Designing a nanobody against a Demequina cysteine-rich secretory protein

The target, a cysteine-rich secretory protein family member from Demequina: MLRRLAGLVATAALLAGCSSTPPPPDELAQEMFDLANEERVAQGVEPVEWSDCLEEKAADRAEPFIDDPDLEHETLMSSCHEGAKAGENLARSNLSAAEVVEAWMNSAGHRANLLDADFTIGAVTCVLADPGPEGEDSGMRACSFLYEGESPE

The starting nanobody: QVQLQESGGGLVQPGGSLRLSCAASGRSSDDFTDGWFRQAPGKGREFVASIDGIDGSTDYTDSVKGRFTISRDNAKNTMYLQMNNLKPEDTATYYCARLDFYDYENTYGLTIHWGQGTQVTVSS

The predicted pose of the binder on its target:
């Protein structure tokens, strides 16, 4: 599918406020989670349930991106549901939750994770990225959206 | 890390033309989309134009269609925005951006990189 920055801002109603600084990381994470579940439901897939376990793991996945946009991650393994299928969508941006989820939906791999019916739990953690010299909020966020399926029985 | 450097902004009369350049350097994925955004004083960031790094397809916001042309010279790793028939409403700081996409097994990432901006002023 074609990826376009125009898709990130195409909905005029969303653009009226999208030029502002993104919300605090916890609100951004919750918005991404909710919008991703809206996409799952719209595509006929059950929403994932929020997992506090995955939220903690997502923080570990997002933290290395605070100062390093080029960091390559280690291979993702399931850690909350032993032996389960796992997936991850990352974003390092100053975009709104709606813009990030739209970008994910326009990327074959991100879309495949977001819509995978085998996933049953998920969580998002966002952290401030590229802080100013005194820790100022630059508007950049690093976010990890983790998904897991059910453990094999 | 990719670094983006804009150039070509300036002061121009209504009806005039400018060409903005955005030179990319540093490490980037092979899978990216380049674009231009603009921000007028007291307003939010507005999408202007984009060009896909793989297939070269383009998109434009309605207010610039027919007047602005985005293009890319792959050999120079440089994107351009040709702006014709400029209007006072086009006055803004113009930013280039690159949206990098990458994947590793079951992890998919996106990262946006921004230039520092170049001022375009359309005034008599």
């Amino acid at each position: 599918m074609l990826r376009r920055l125009a898709g990130l801002v195409a909905t005029a109603a969303l653009l009226a406020g999208c030029s502002s600084t993104p919300p605090p990381p916890d609100e951004l994470a919750q918005e991404m989670f909710d919008l991703a579940n809206e996409e799952r439901v719209a595509q006929g897939v059950e929403p994932v349930e929020w997992s506090d376990c995955l939220e903690e793991k997502a923080a570990d996945r997002a933290e290395p991106f605070i100062d390093d946009p080029d960091l390559e991650h280690e291979t993702l393994m399931s850690s909350c549901h032993e032996g389960a299928k796992a997936g991850e969508n990352l974003a390092r941006s100053n975009l709104s939750a709606a813009e990030v989820v739209e970008a994910w939906m326009n990327s074959a791999g991100h879309r495949a994770n977001l819509l995978d019916a085998d996933f049953t739990i998920g969580a998002v953690t966002c952290v401030l990225a590229d802080p100013g010299p005194e820790g100022e909020d630059s508007g950049m966020r690093a976010c990890s959206f983790l998904y897991e399926g059910e453990s094999p029985e | 890390q990719v670094q983006l450097q804009e150039s070509g902004g300036g002061l121009v009369q209504p009806g005039g033309s400018l060409r903005l350049s955005c030179a990319a350097s540093g490490r980037s994925s092979d899978d990216f989309t380049d674009g231009w955004f603009r921000q007028a004083p007291g307003k939010g960031r507005e999408f202007v134009a984009s060009i896909d790094g793989i297939d070269g397809s383009t998109d434009y916001t309605d207010s610039v269609k027919g007047r602005f042309t985005i293009s890319r010279d792959n050999a120079k790793n440089t994107m351009y925005l040709q702006m014709n028939n400029l209007k006072p409403e086009d006055t803004a700081t113009y930013y280039c951006a690159r949206l990098d996409f990458y994947d590793y097994e079951n992890t998919y990432g996106l990262t946006i990189h921004w230039g520092q901006g170049t001022q375009v002023t359309v005034s008599s």

The site centres on a target strand running from Ala86 to Ser93. The nanobody's CDR3 pairs with it backbone to backbone and reaches into neighbouring helices and an acidic loop, while CDR1, CDR2 and the framework meet the target's N-terminal segment around Arg3 and Leu5.

Numbering is sequential along each chain rather than by an antibody scheme, and residues belong to the binder unless attributed to the target. All structures and effects on binding are computed, not measured. Each variant is built on the current lead, initially the starting nanobody, and compared with it.

1. What does D52Q+I112M do? Predicted binding is about the same, so the lead stays. In CDR2, Gln52 rests against target Arg3 and hydrogen-bonds to its backbone, where aspartate only grazed it. In CDR3, Met112 keeps isoleucine's contacts with target Arg92, Ser93 and Leu95. The pose shifts and some packing on the target's N-terminal segment goes, perhaps offsetting the gains.

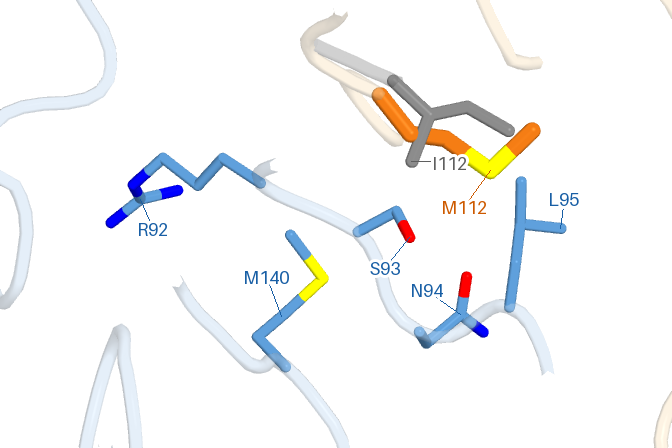
I112M, with the old side chain gray, the new one orange, and target residues including Arg92, Ser93 and Leu95 blue. Each close-up shows one of several predicted models, with close polar atoms joined by dashes; the text counts only contacts that most of the models share.

2. How does D55F+N106R fare? It is a poorer predicted binder and is dropped. Position 55 in CDR2 has no lasting contact either way. In CDR3, Arg106 keeps the backbone pairing but loses asparagine's packing on target Leu76 and its hydrogen bond to the backbone of target Ala86, the likelier cost.

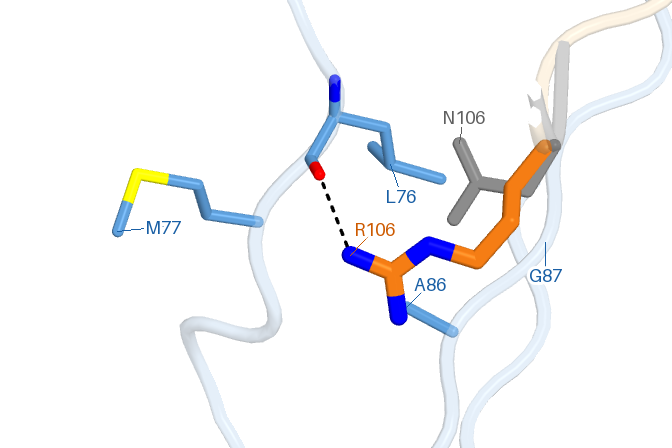
N106R beside target Leu76, Ala86 and Gly87.

3. What follows from S57Y+L110K+H113Y? The result is a poorer predicted binder. Leu110 lay against target Ala91, Ala103 and Trp104; in a different pose, Lys110 instead forms a salt bridge with target Glu88, near the like charge of target Arg61. Tyr113 picks up target Lys85, and position 57 stays free. A charge probably suits leucine's nonpolar niche badly.

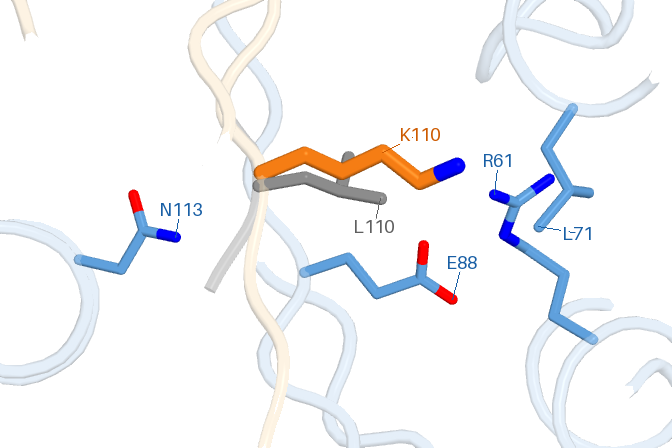
L110K with target Arg61, Glu88 and Asn113, the old binder laid onto the new pose.

4. Does D103E make a difference? It gives a better predicted binder and becomes the current lead. This CDR3 side chain grows by one carbon and keeps its charge. Neither version touches the target steadily, so the contacts do not explain the gain.

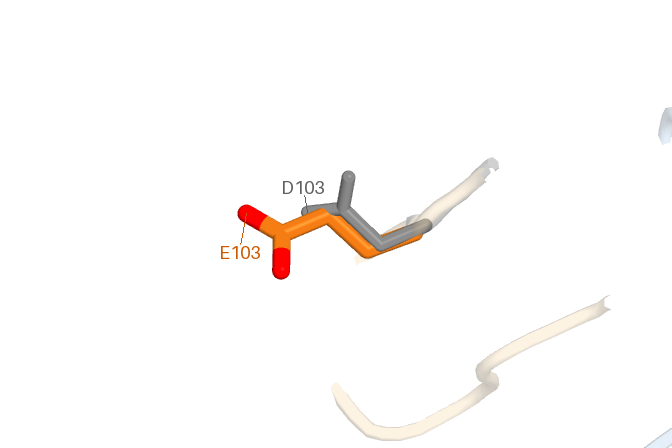
D103E, with no target residue close enough to be drawn.

5. What about G109E+I112L? The variant is level with the lead as a predicted binder and is not kept. Glu109 retains glycine's backbone hydrogen bond to target His110, adding a hydrogen bond to target His73 and packing on target Leu90. Leu112 reproduces isoleucine's contacts. Extra contacts need not improve a prediction.

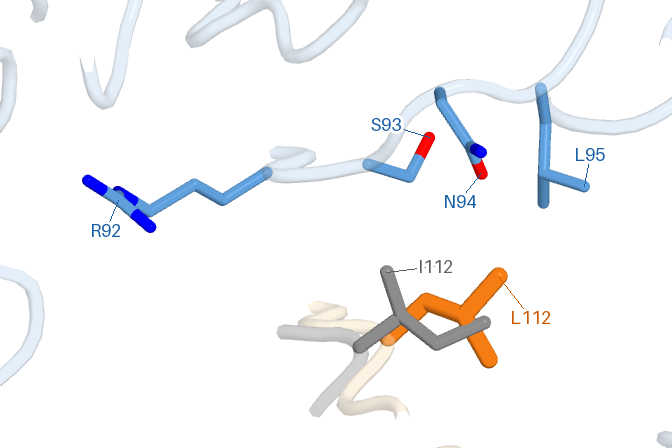
I112L beside target Arg92, Ser93 and Leu95.

6. Where does Y102D+L110E take the design? It becomes a far poorer predicted binder, with no reliable pose. In the lead, Tyr102 of CDR3 packs against target Leu71 and bonds to its backbone, while Leu110 meets target Ala91 and Trp104. Carboxylates plausibly fit these nonpolar contacts badly, especially near an acidic loop.

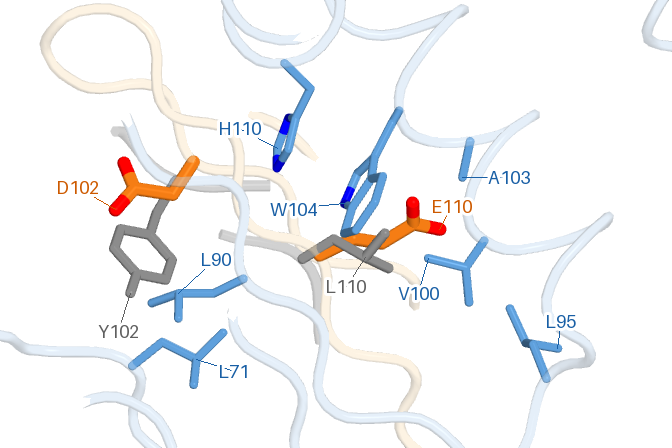
L110E+Y102D laid onto the earlier design's pose, with target Leu71, Leu90 and Trp104.

7. How does F101Q+N106R+Y108N compare? This is a much poorer predicted binder that cannot be placed with confidence. Phe101 had touched target Ser107, Asn106 had bonded to target Ala86, and Tyr108 had covered target Gly109, His110 and Asn113. Removing both rings may compound the suspected cost of N106R.

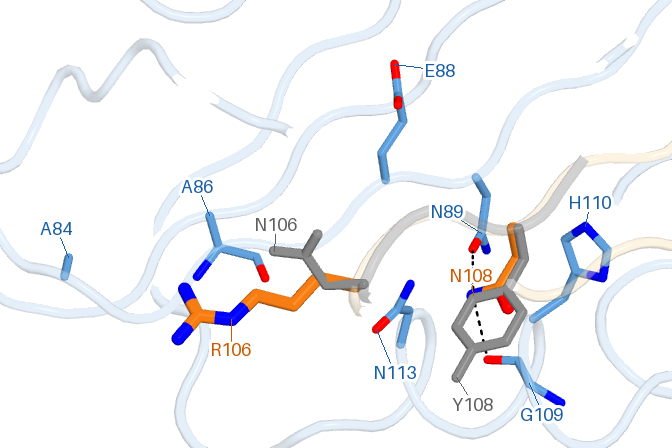
Y108N+N106R with target Ala86, Glu88, His110 and Asn113.

8. What happens with F101L+Y102V+L110I? A poorer predicted binder results. Position 101 trades target Ser107 for target Leu5, and Val102 still touches target Leu71 but lacks tyrosine's hydrogen bond. Ile110 keeps leucine's contacts, although its branching differs. Any of the three could be responsible.

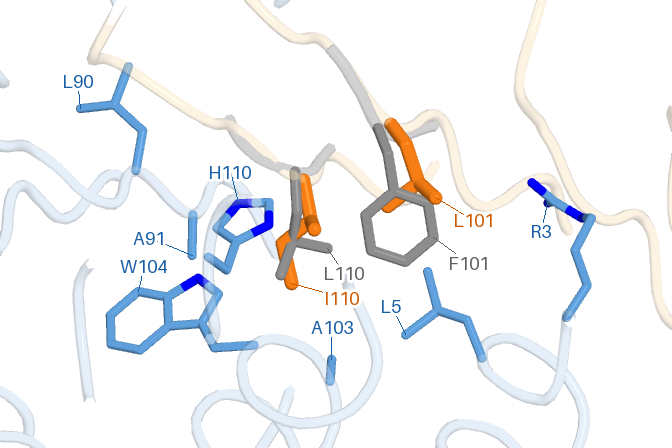
L110I+F101L with target Leu5, Ala91 and Trp104.

9. What does S57Y+T107K+I112L bring? It is a better predicted binder, and all three substitutions carry forward. Thr107 hydrogen-bonded to target Arg61 and Glu88; the longer Lys107 reaches the backbone of target Glu72 and Glu74. Carbonyl oxygens in an acidic loop suit its positive charge, which may outweigh having target Arg61 nearby. Tyr57 has no steady partner and Leu112 preserves the old contacts, so lysine is the likeliest contributor, though it is not tested alone.

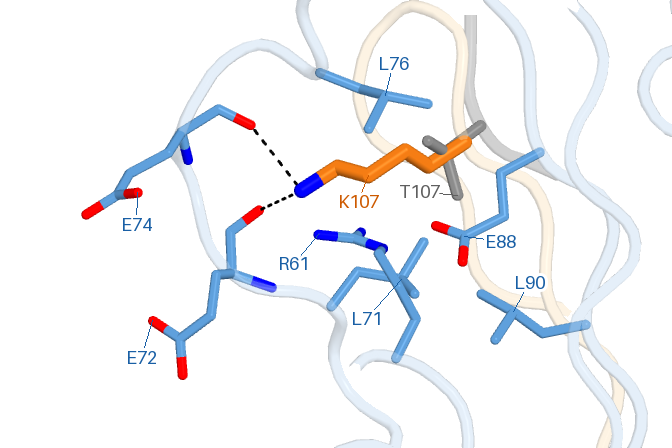
T107K among target Arg61, Glu72, Glu74 and Glu88.

10. How does the design respond to F101M+E105R? It turns into a poorer predicted binder. Met101 only brushes target Ser107, where phenylalanine packed. Arg105 keeps a hydrogen bond to target Thr75 but loses glutamate's packing there, and Tyr102 leaves target Asp70 and Leu71. Looser CDR3 packing may explain the decline.

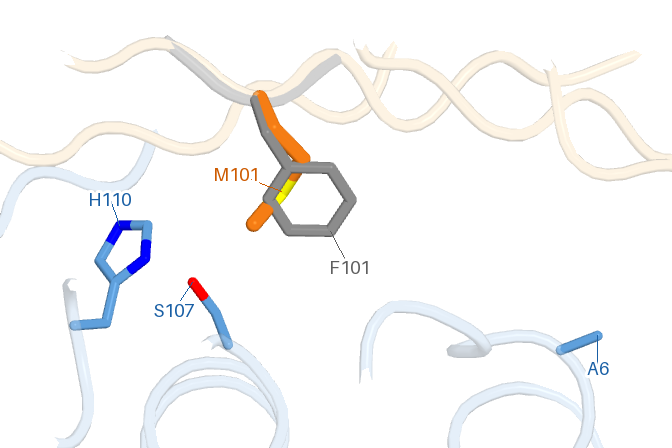
F101M near target Ser107 and His110.

11. What is the effect of T33I+T111K? The pair makes a better predicted binder, which takes over as the current lead. In CDR1, Ile33 lies against target Arg3 and Leu5, where the previous lead's threonine had no stable contact. In CDR3, Lys111 keeps threonine's packing on target Arg92, adds target Phe65, and bonds to the backbone of target Phe65 and Asp68. Added nonpolar surface and a far-reaching amine could both help.

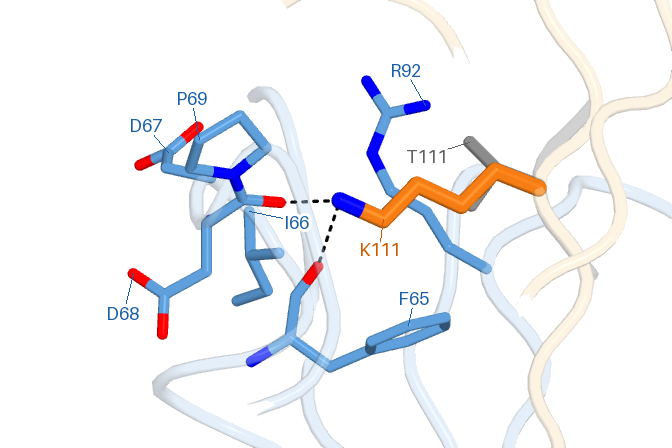
T111K with target Phe65, Asp68 and Arg92.

12. How does N106F+K111F turn out? It is a far poorer predicted binder. Phe106 touches target Lys85 in place of target Leu76, Ala86 and Gly87, while Phe111 packs on target Ile66, Leu90 and Arg92. Neither ring can supply the old side chain's hydrogen bonds to the target backbone, and the new packing apparently cannot compensate.

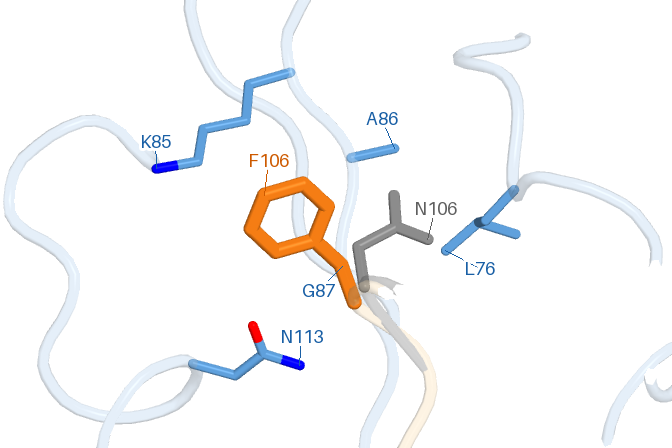
N106F beside target Leu76, Lys85 and Ala86.

13. What does N106Y do alone? It yields a poorer predicted binder. Tyr106 keeps the bonds made by its own backbone but moves onto target Lys85, giving up asparagine's packing and its bonds to the backbone of target Leu76 and Ala86. This isolated change suggests that the spot favors a compact amide.

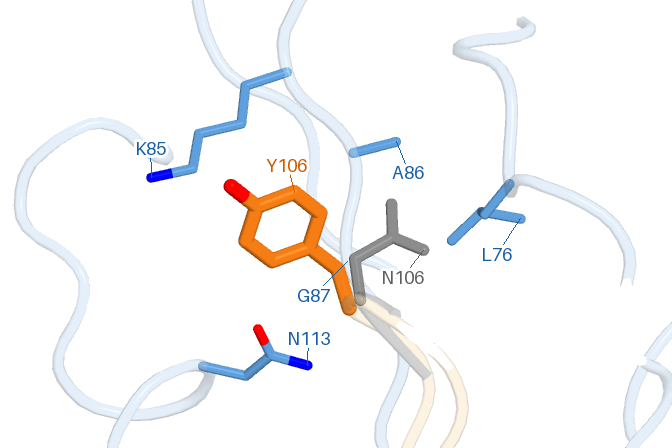
N106Y beside target Leu76, Lys85 and Ala86.

14. What comes of D34Y+L112S? The variant is a poorer predicted binder than the lead. Asp34 in CDR1 scarcely reached target Leu5, and tyrosine finds no steady partner. Ser112 retains target Arg92 and Ser93 but loses target Leu95, a hydrophobic contact that isoleucine, methionine and leucine all make and that probably matters.

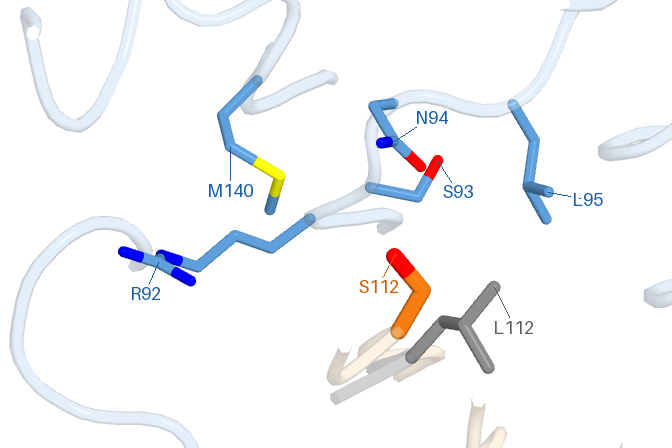
L112S with target Arg92, Ser93 and Leu95.

15. Does Y108F+G109N change the picture? It produces a much poorer predicted binder. Phe108 keeps tyrosine's contacts, while Asn109 touches target Leu90 but loses the backbone bond to target His110. That loss may matter more than size, since glutamate kept the bond and was tolerated. A role for the missing tyrosine hydroxyl cannot be excluded.

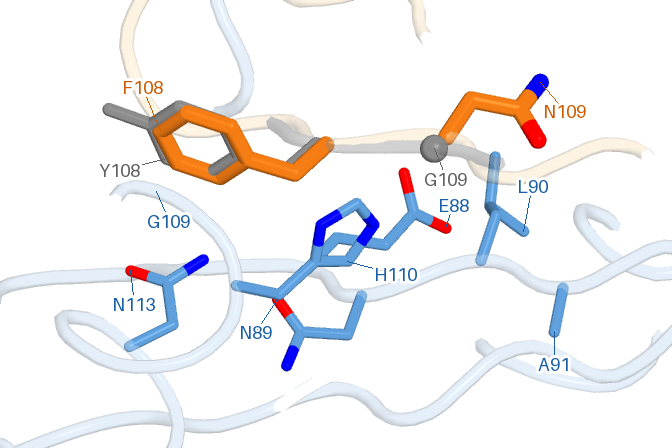
Y108F+G109N with target Leu90, His110 and Asn113.

16. Where does D31G+Y108K+L110Y land? It is a far poorer predicted binder, without a trustworthy pose. The substitutions remove the CDR1 acid that paired with target Arg3, replace the ring lying on target His110 with a charge, and enlarge the side chain facing target Trp104. Each is a plausible cost.

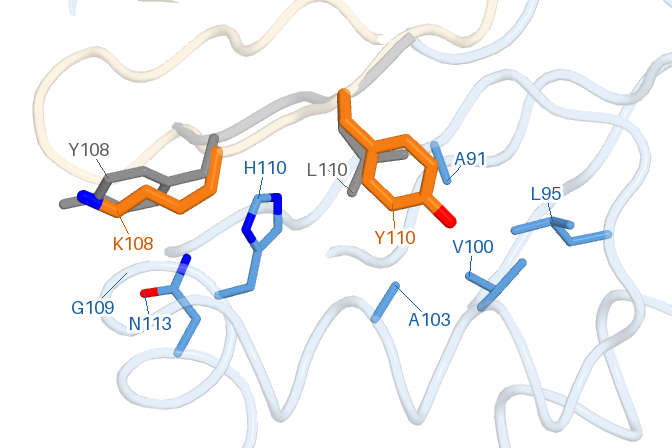
L110Y+Y108K with target Ala91, Ala103, His110 and Asn113.

17. How does F101W+Y104F+E105D perform? A much poorer predicted binder emerges. Trp101 adds packing on target His110 and a bond to the backbone of target Ala103. However, Phe104 loses tyrosine's contacts with target His73 and Glu74, and the shorter Asp105 no longer holds target Thr75. The losses along this loop may dominate.

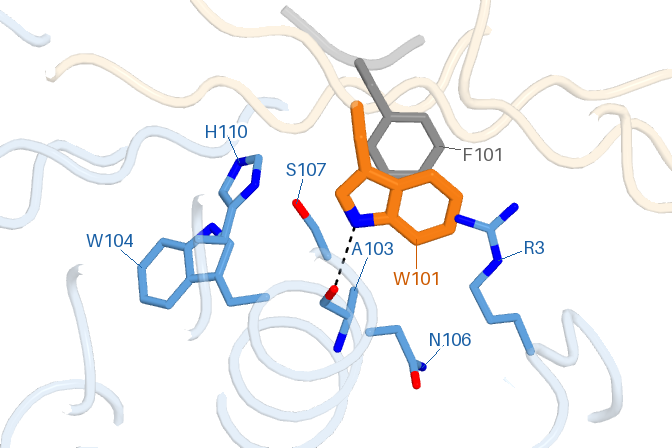
F101W with target Arg3, Ala103, Ser107 and His110.

18. What does G35I+Y104Q+G109Q give? It gives a far poorer predicted binder, so the lead stands. Ile35 in CDR1 packs on target Leu5, which glycine hardly reached, and Gln109 adds target Phe65 and Leu90. Gln104 merely skims target His73, where tyrosine covered target Leu71, His73 and Glu74. The pose shifts too, so either the missing ring or crowding at the former glycines could be responsible.

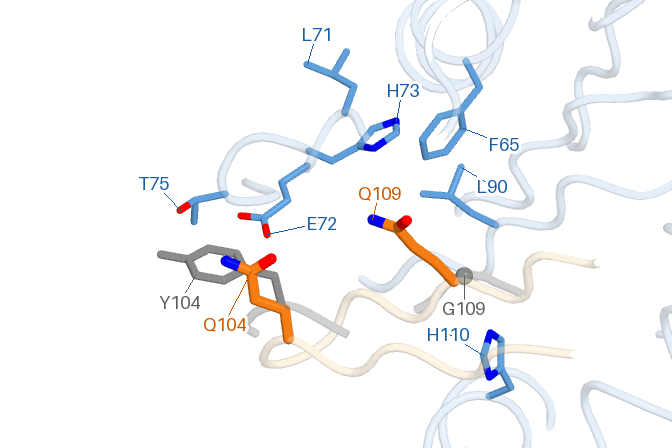
G109Q+Y104Q with target Phe65, Leu71, His73 and Leu90.

The best design overall is variant 11, carrying T33I+S57Y+D103E+T107K+T111K+I112L. It is a far better predicted binder than the start, and its interface is modelled with confidence.

Its sequence: QVQLQESGGGLVQPGGSLRLSCAASGRSSDDFIDGWFRQAPGKGREFVASIDGIDGYTDYTDSVKGRFTISRDNAKNTMYLQMNNLKPEDTATYYCARLDFYEYENKYGLKLHWGQGTQVTVSS

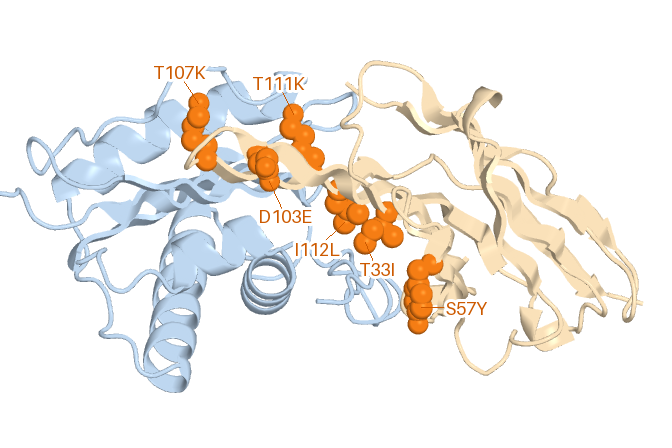
The final complex, with the target pale blue, the binder pale orange and the side chains that differ from the start as orange spheres.

The predictions favor a CDR3 whose positions 106, 108, 110 and 112 pair with the backbone of target Glu88, Leu90 and Arg92. The preferred side chains are a compact amide at 106, tyrosine at 108, leucine at 110 and a hydrophobic residue at 112 long enough to reach target Leu95. Between them, the better designs place lysines at 107 and 111 to bond with the target backbone around the acidic loop, and keep the backbone bond from position 109 to target His110.

They also favor keeping Phe101 against target Ser107, and Tyr102, Tyr104 and Glu105 along the acidic loop, with glutamate at 103 for reasons the contacts leave open. The target's N-terminal segment is met by nonpolar Ile33, Phe37, Phe47 and Leu99 around target Leu5, and by Asp31, Asp52 and Asp59 opposite its arginines.

The changes to avoid are bulky residues at 106, charge or a large ring at 110, serine at 112, loss of the CDR3 aromatic rings, and packing gained at the expense of hydrogen bonds to the target backbone. Only D103E and N106Y are tested alone, so the other preferences are inferred from combined substitutions and modelled contacts.